The target is a bacterial RyR domain-containing protein: MNELDYVPCPVDTSQVALSSALDGLVEALAKNVHENWALGRMKEGWTWGPVRNDALKQHPCLVAYEQLPDSEKDYDRATAMETLKLITQLGFEIRPKS

The starting antibody Fv, numbered sequentially along each chain (H: heavy, L: light, no prefix for the target), is: VH: QVQLQESGPGLVKPSETLSLTCTVSGFSIGNQFFHWVRQAPGKGLEWLGVINYSGNANYNTPFTSRLTISVDTSKNQFSLKLSSVTAADTAVYYCARGFLRTAEHWGQGTLVTVSS VL: EIVLTQSPDFQSVTPKEKVTITCRASQSVYGELHWYQQKPDQSPKLLIKHANFLQSGIPSRFSGSGSGTDFTLTINSLEAEDAATYYCQQSNNDLLTFGQGTKLEIK

Modelled complex:
């Protein structure tokens, strides 16, 4: 049980429905978030390892986005989804170019 | 890995309601979309509808008057009720899940036969 | 309603050949076009999403291309295990639709 006092309070976007036409954008953003993270890790000397090891700088997610477990992809997808929902709730419109 | 399992009666009489449940196991985060898809013997895939974890559903146009999809978050289950069935509703019924509206994980399917 | 028309309906193929399956949408779906494989007596399996994103565990001989209304699934150097029915599906709007399917069988 965590004894942390911090309680996250993200903006409530539960009423925002993104068009299904944006699903490909969500996936592309999620992939790019992962690729930038991996690039940063590798620049710091991290390599792939089956278990996260900070002393050896090894991480199991230093693979292509497509090779990530679904649970890891879903974190990146959730971040992208919530960002797009917030943008829409703040009064912006996102559409594919025609 | 996420797993889905369809359950319900394999035989339903004409004019009655076909009722199926899909049980989902595994952890998921963020928005989730749950589909019902069916396949009549020897035929192609037919999308029936989709529901998100908050209970908002969209149905294929021919089914809007007789199809209800619902979710029970306390049991990690979603369900299908198709009223006034006929022999044309005989099919294998699949449930499926994705973070987006693509069906990334599928159940094994259950055959439902509509017969007197 | 967005209608997806696949071509061909059926193709008899030889192992090691390159196979091309097309899907044409009745109106633009931009990049929201996905491909599924269904082997006999099995559930469908997602191969490619968003036109060209190959799914984990799917062999690299599978690829997808296209945008707008015209999409292609390519199998480079067909394997015997690829005998299946292939479906395209669009998610450009809330009325999701499948193509009619393309059956590949081994000669």
């Amino acid at each position: 049980m965590n004894e942390l006092d911090y309680v996250p309070c993200p903006v409530d976007t539960s009423q925002v429905a993104l068009s299904s036409a944006l699903d490909g954008l969500v996936e592309a953003l999620a992939k790019n978030v992962h690729e930038n993270w991996a690039l940063g890790r590798m620049k710091e000397g991290w390599t792939w390892g089956p278990v996260r090891n900070d002393a050896l700088k090894q991480h199991p997610c230093l693979v292509a986005y497509e090779q990530l477990p679904d649970s890891e992809k879903d974190y990146d997808r959730a971040t992208a989804m919530e960002t797009l929902k917030l943008i829409t709730q703040l009064g912006f419109e996102i559409r594919p170019k025609s | 890995q996420v797993q889905l399992q369809e359950s319900g009666p394999g035989l339903v009489k004409p004019s009655e309601t076909l009722s199926l449940t899909c049980t989902v196991s595994g952890f998921s985060i963020g928005n989730q979309f749950f589909h019902w898809v069916r396949q009549a013997p020897g035929k192609g895939l037919e999308w029936l509808g989709v529901i998100n974890y908050s209970g908002n559903a969209n149905y294929n146009t021919p089914f809007t008057s007789r199809l209800t999809i619902s979710v029970d978050t306390s049991k990690n289950q979603f369900s299908l009720k198709l009223s006034s069935v006929t022999a044309a509703d005989t099919a294998v019924y699949y449930c499926a899940r994705g973070f987006l509206r693509t069906a990334e994980h599928w159940g094994q399917g259950t055959l439902v036969t509509v017969s007197s | 309603e967005i209608v997806l028309t696949q071509s061909p309906d059926f193709q008899s193929v030889t192992p090691k050949e390159k196979v091309t399956i097309t899907c044409r949408a009745s109106q633009s779906v931009y990049g929201e076009l996905h491909w599924y494989q269904q082997k006999p007596d099995q559930s469908p399996k997602l191969l490619i999403k968003h036109a060209n994103f190959l799914q984990s565990g799917i062999p690299s001989r599978f690829s997808g291309s296209g945008s707008g209304t015209d999409f292609t699934l390519t199998i480079n150097s067909l394997e015997a295990e690829d005998a299946a029915t292939y479906y395209c599906q669009q998610s450009n709007n809330d009325l999701l639709t499948f193509g009619q399917g393309t059956k590949l069988e081994i000669k």

Every structure and effect here comes from a computational prediction, not a measurement.

Problem: H:L100 rests on D23 and V26, H:R101 salt-bridges D23, and L:S91 has a backbone hydrogen bond to S20. What do H:L100D, H:R101W and L:S91I do?

Solution: Predicted affinity decreases sharply, and no reliable binding pose emerges. Removing D23's positive partner while adding a nearby acid probably creates repulsion.

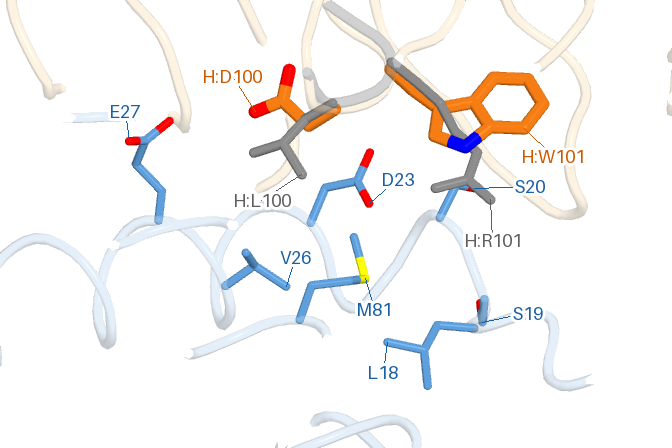
H:R101W and H:L100D overlaid on the baseline pose near S20, D23 and V26, with old side chains gray, new ones orange and target residues blue. In every panel, a dashed line is a polar contact in that particular model; the text follows the consensus of the predictions, so the two can differ.

Problem: H:R97 grazes D74, while H:F99 lies against D74, R77 and A78. How do H:R97P and H:F99I fare?

Solution: The mutant scores far below the baseline and cannot be placed confidently. Isoleucine may lack the ring's reach, and proline could distort CDR-H3.

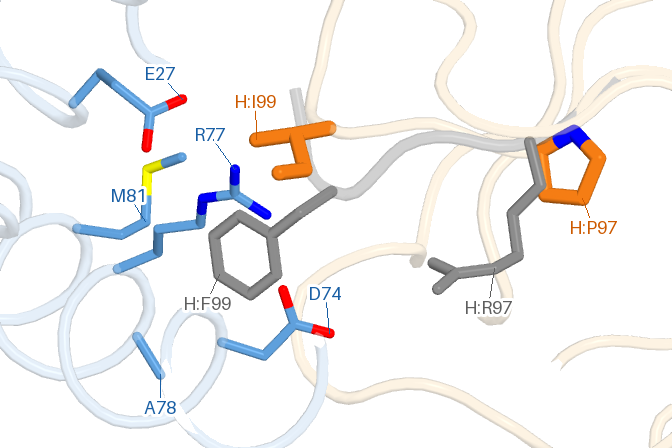
H:F99I and H:R97P overlaid near D74, R77 and A78.

Problem: H:I29 touches D74, and H:L100 covers D23 and V26. What follows from H:I29F and H:L100G?

Solution: The pair is predicted to be very damaging, leaving the pose uncertain. Glycine likely sacrifices packing and loosens the loop, though phenylalanine might also crowd D74.

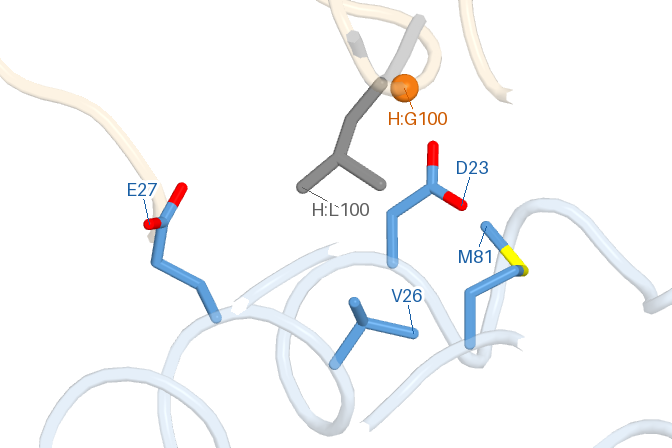
H:L100G overlaid near D23 and V26.

Problem: In CDR-H3, H:F99 meets R77, H:R101 pairs with D23, and H:E104 pairs with R77. What about H:F99H, H:R101Y and H:E104Q?

Solution: This is a far poorer predicted binder, with no settled orientation. Neutralizing the antibody's side of both salt bridges is a plausible cause.

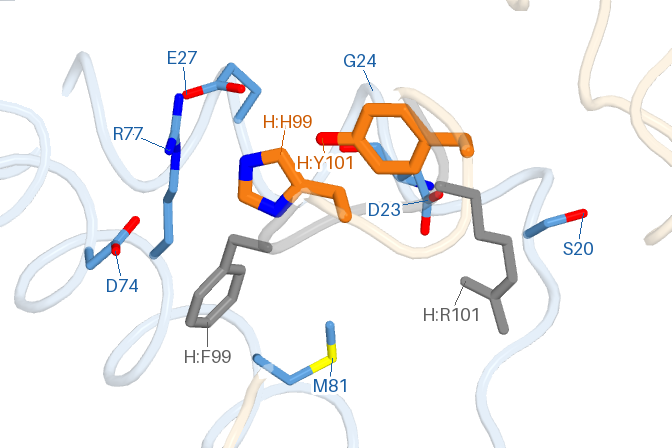
H:F99H and H:R101Y overlaid near D23, D74 and R77.

Problem: H:F99 contacts D74, R77 and A78, H:H105 hydrogen-bonds to D70, and framework residue L:K49 salt-bridges E27. What happens with H:F99Q, H:H105K and L:K49Y?

Solution: The mutant is predicted to bind much worse, and its placement is unclear. Losing both aromatic packing and E27's charge partner may explain it.

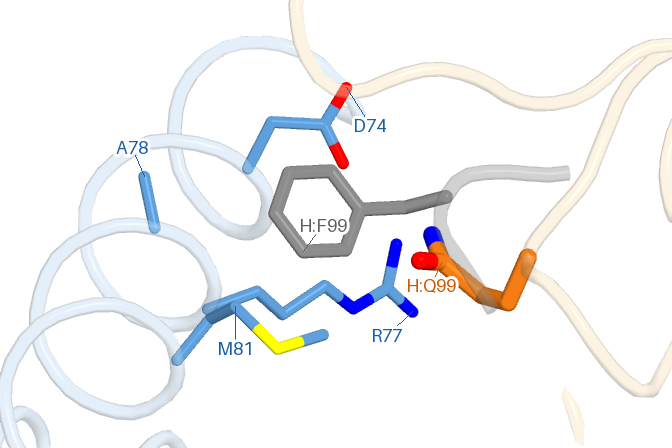
H:F99Q overlaid near D74, R77 and A78.

Problem: H:F99 leans on D74, R77 and A78, L:Y30 touches P96, and L:N92 has a backbone hydrogen bond to S20. How do H:F99N, L:Y30L and L:N92M compare?

Solution: They score far below the baseline, without a dependable pose. Smaller side chains probably cannot cover the surfaces that the rings did.

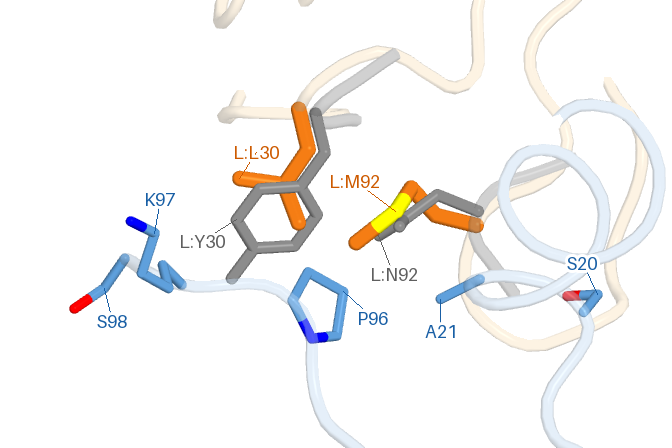
L:Y30L and L:N92M overlaid near S20, A21 and P96.

Problem: H:L100 sits on D23 and V26, L:F53 meets K31, and L:N93 bonds to S20 through its backbone. What comes of H:L100H, L:F53Y and L:N93S?

Solution: Predicted affinity decreases steeply, and the geometry is unresolved. Polar histidine may suit V26 poorly, although the other changes could contribute.

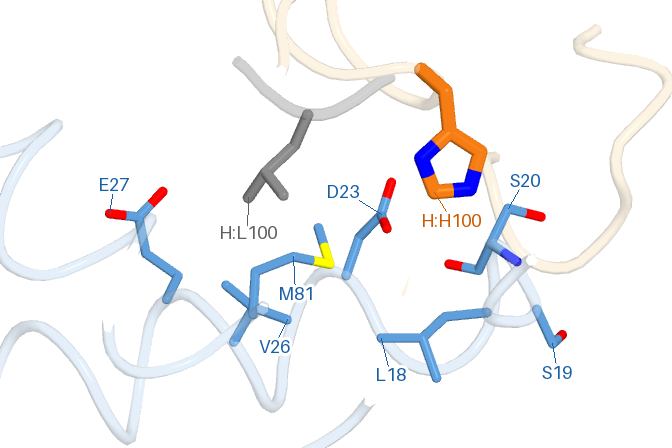
H:L100H overlaid near D23, V26 and M81.

Problem: H:Q32 brushes D74, H:S54 has no steady partner, and L:Y30 rests on P96. What do H:Q32R, H:S54K and L:Y30F do?

Solution: The mutant is predicted to bind better and becomes the baseline. In CDR-H1, H:R32 salt-bridges D70 and D74 despite nearby R77, while H:H105 loses its bond to D70. L:F30 touches A21 and P96, and H:K54 stays clear. Charge pairing with the acidic helix and a more hydrophobic ring could both help.

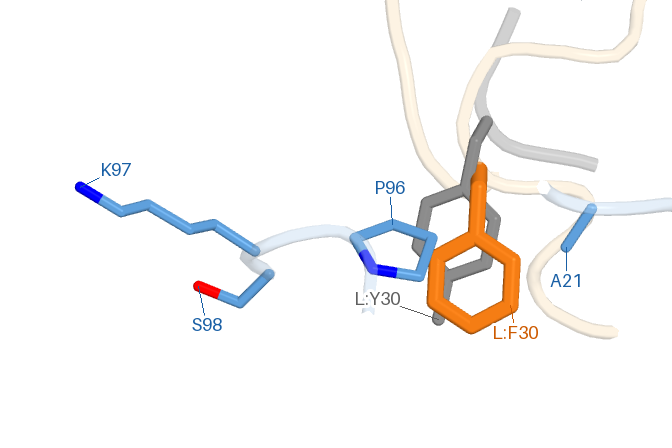
L:Y30F beside A21 and P96.

Problem: L:G31 in CDR-L1 makes no lasting contact, and L:N92 in CDR-L3 has a backbone bond to S20. How do L:G31I and L:N92F fare?

Solution: Predicted affinity increases, and both changes carry forward. L:I31 lies against G24, while L:F92 keeps the S20 bond and covers A21. Elsewhere, H:N31 reaches M81 and H:F99 reaches E27. The target's small alanine and glycine probably leave room for hydrophobic bulk against the helix.

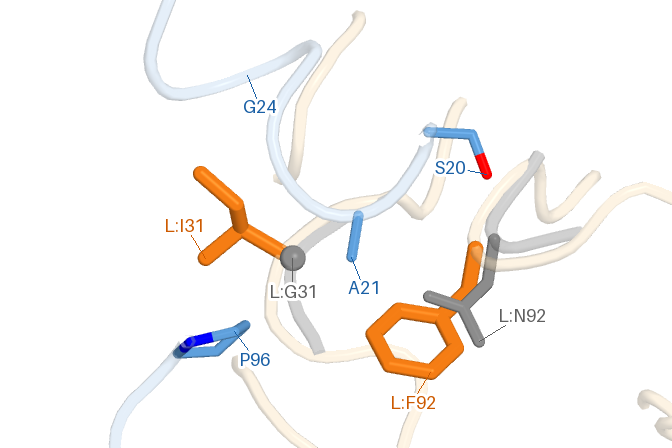
L:N92F and L:G31I beside S20, A21 and G24.

Problem: Neither H:N56 in CDR-H2 nor L:L96 in CDR-L3 consistently touches the target. What about H:N56K and L:L96F?

Solution: The pair is predicted to be tolerated, scoring about level, and is not kept. H:R101 regains a backbone bond to D23, but both new side chains remain off the interface, which likely explains the flat result.

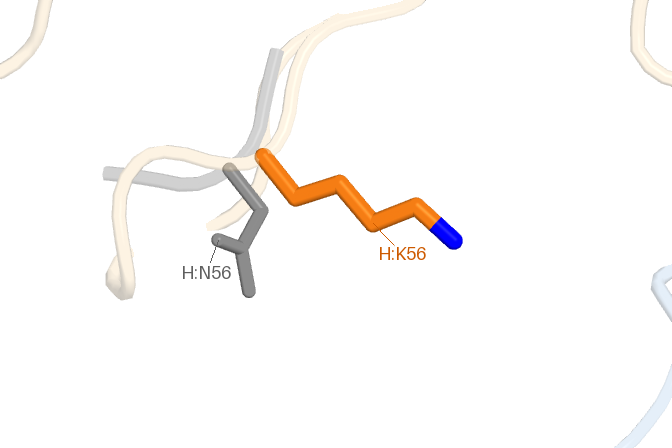
H:N56K, with no target residue close enough to draw.

Problem: H:R97 now lacks a steady contact, H:F99 meets V26, E27, R77 and M81, and L:F53 spans E27, K31, Y65 and E66. What follows from H:R97H, H:F99K and L:F53D?

Solution: The combination is predicted to be severely damaging, with no convincing pose. Besides removing both rings, it would put lysine near R77 and aspartate near E27 and E66, probably causing repulsion.

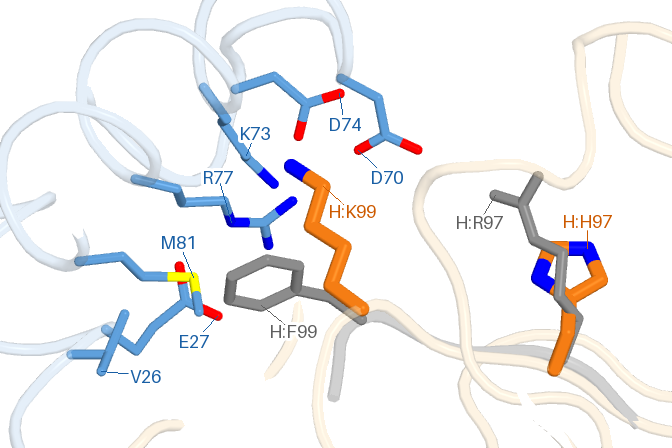
H:F99K and H:R97H overlaid near V26, D74, R77 and M81.

Problem: L:H50 lies on D23 and G24, L:S91 bonds to S20 through its backbone, and L:D94 skims S20. How do L:H50R, L:S91H and L:D94K compare?

Solution: They give a much poorer predicted binder whose position is uncertain. Larger residues at L:50 and L:91 may crowd the helix, even though D23 should attract positive charge.

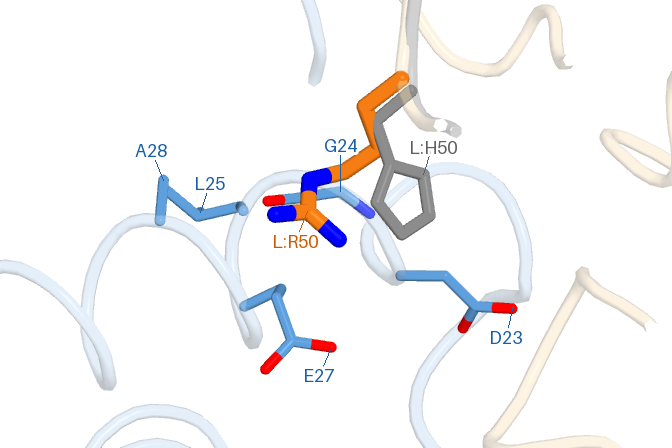
L:H50R overlaid near D23, G24 and E27.

Problem: H:R101 touches S20 and salt-bridges D23, while L:F53 in CDR-L2 covers E27, K31, Y65 and E66. What happens with H:R101G and L:F53L?

Solution: The mutant scores far below the baseline and finds no clear fit. Glycine cannot pair with D23, and leucine probably covers less of the ring's patch.

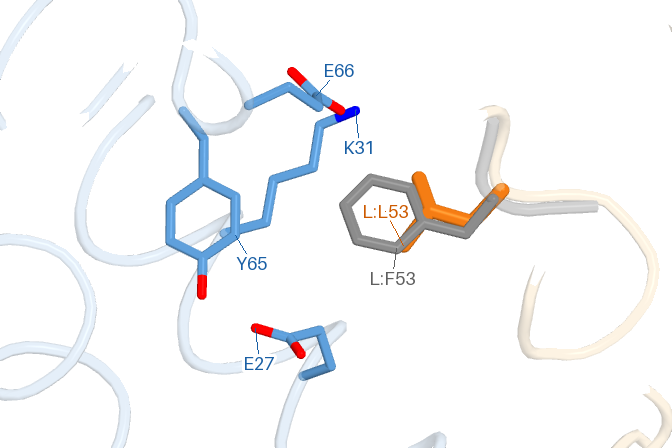
L:F53L overlaid near E27, K31, Y65 and E66.

Problem: H:N52 and H:T102 have no regular target partners, and L:S91 makes its backbone bond to S20. What comes of H:N52D, H:T102V and L:S91T?

Solution: The set is predicted to be advantageous and becomes the baseline. L:T91 keeps the S20 bond, H:D52 and H:V102 stay off the target, and H:R101 recovers its backbone bond to D23. Valine might steady CDR-H3, but the contacts do not clearly explain the gain.

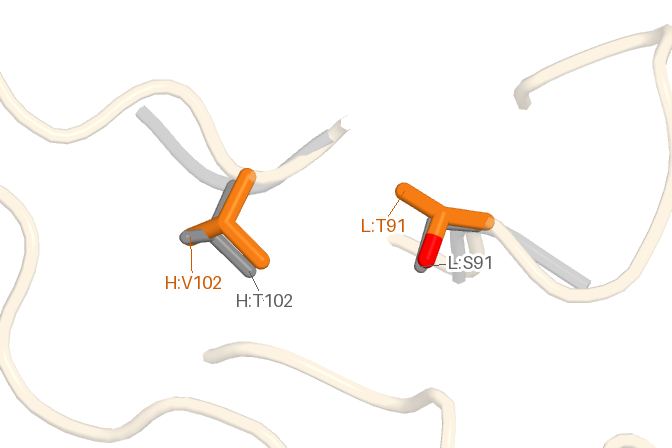
L:S91T and H:T102V, with no target residue close enough to draw.

Problem: H:F33 has no steady contact, L:T91 and L:F92 make backbone bonds to S20, and L:F92 also covers and hydrogen-bonds to A21. What do H:F33Y, L:T91S and L:F92L do?

Solution: Predicted affinity is about unchanged, so the baseline stays. H:Y33 remains clear, L:S91 only grazes S20, and L:L92 retains just the A21 packing. L:F53 trades Y65 and E66 for A28. A backbone bond from L:N93 to S20 may offset those lost.

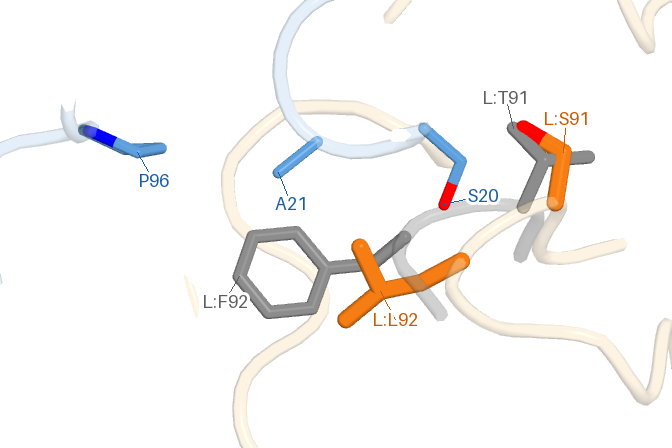
L:F92L and L:T91S beside S20, A21 and P96.

The best design overall is: VH: QVQLQESGPGLVKPSETLSLTCTVSGFSIGNRFFHWVRQAPGKGLEWLGVIDYKGNANYNTPFTSRLTISVDTSKNQFSLKLSSVTAADTAVYYCARGFLRVAEHWGQGTLVTVSS VL: EIVLTQSPDFQSVTPKEKVTITCRASQSVFIELHWYQQKPDQSPKLLIKHANFLQSGIPSRFSGSGSGTDFTLTINSLEAEDAATYYCQQTFNDLLTFGQGTKLEIK

It carries H:Q32R, H:N52D, H:S54K, H:T102V, L:Y30F, L:G31I, L:S91T and L:N92F. It is predicted to bind far better than the start, with moderate confidence in the interface.

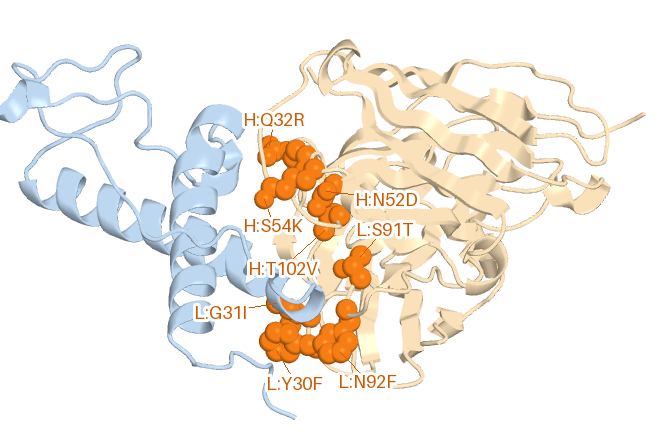
The final complex, with the target pale blue, the binder pale orange and changed side chains as orange spheres.

Because changes came in groups, each position's preference is an inference. The predictions favor a CDR-H3 with aromatic H:F99 against V26, E27 and R77, hydrophobic H:L100 against V26 and M81, and positive H:R101 paired with D23. Around it, they favor H:R32 facing D74, L:K49 facing E27, and rings at L:50 and L:53.

Near A21, G24 and P96, the predictions favor hydrophobic side chains at L:30, L:31 and L:92, with the CDR-L3 backbone bonding to S20. They argue against crowding L:50 and L:91, placing charges on the patches that the phenylalanines cover and, above all, replacing H:F99, H:L100 or H:R101: every mutant that does so is predicted to bind far worse.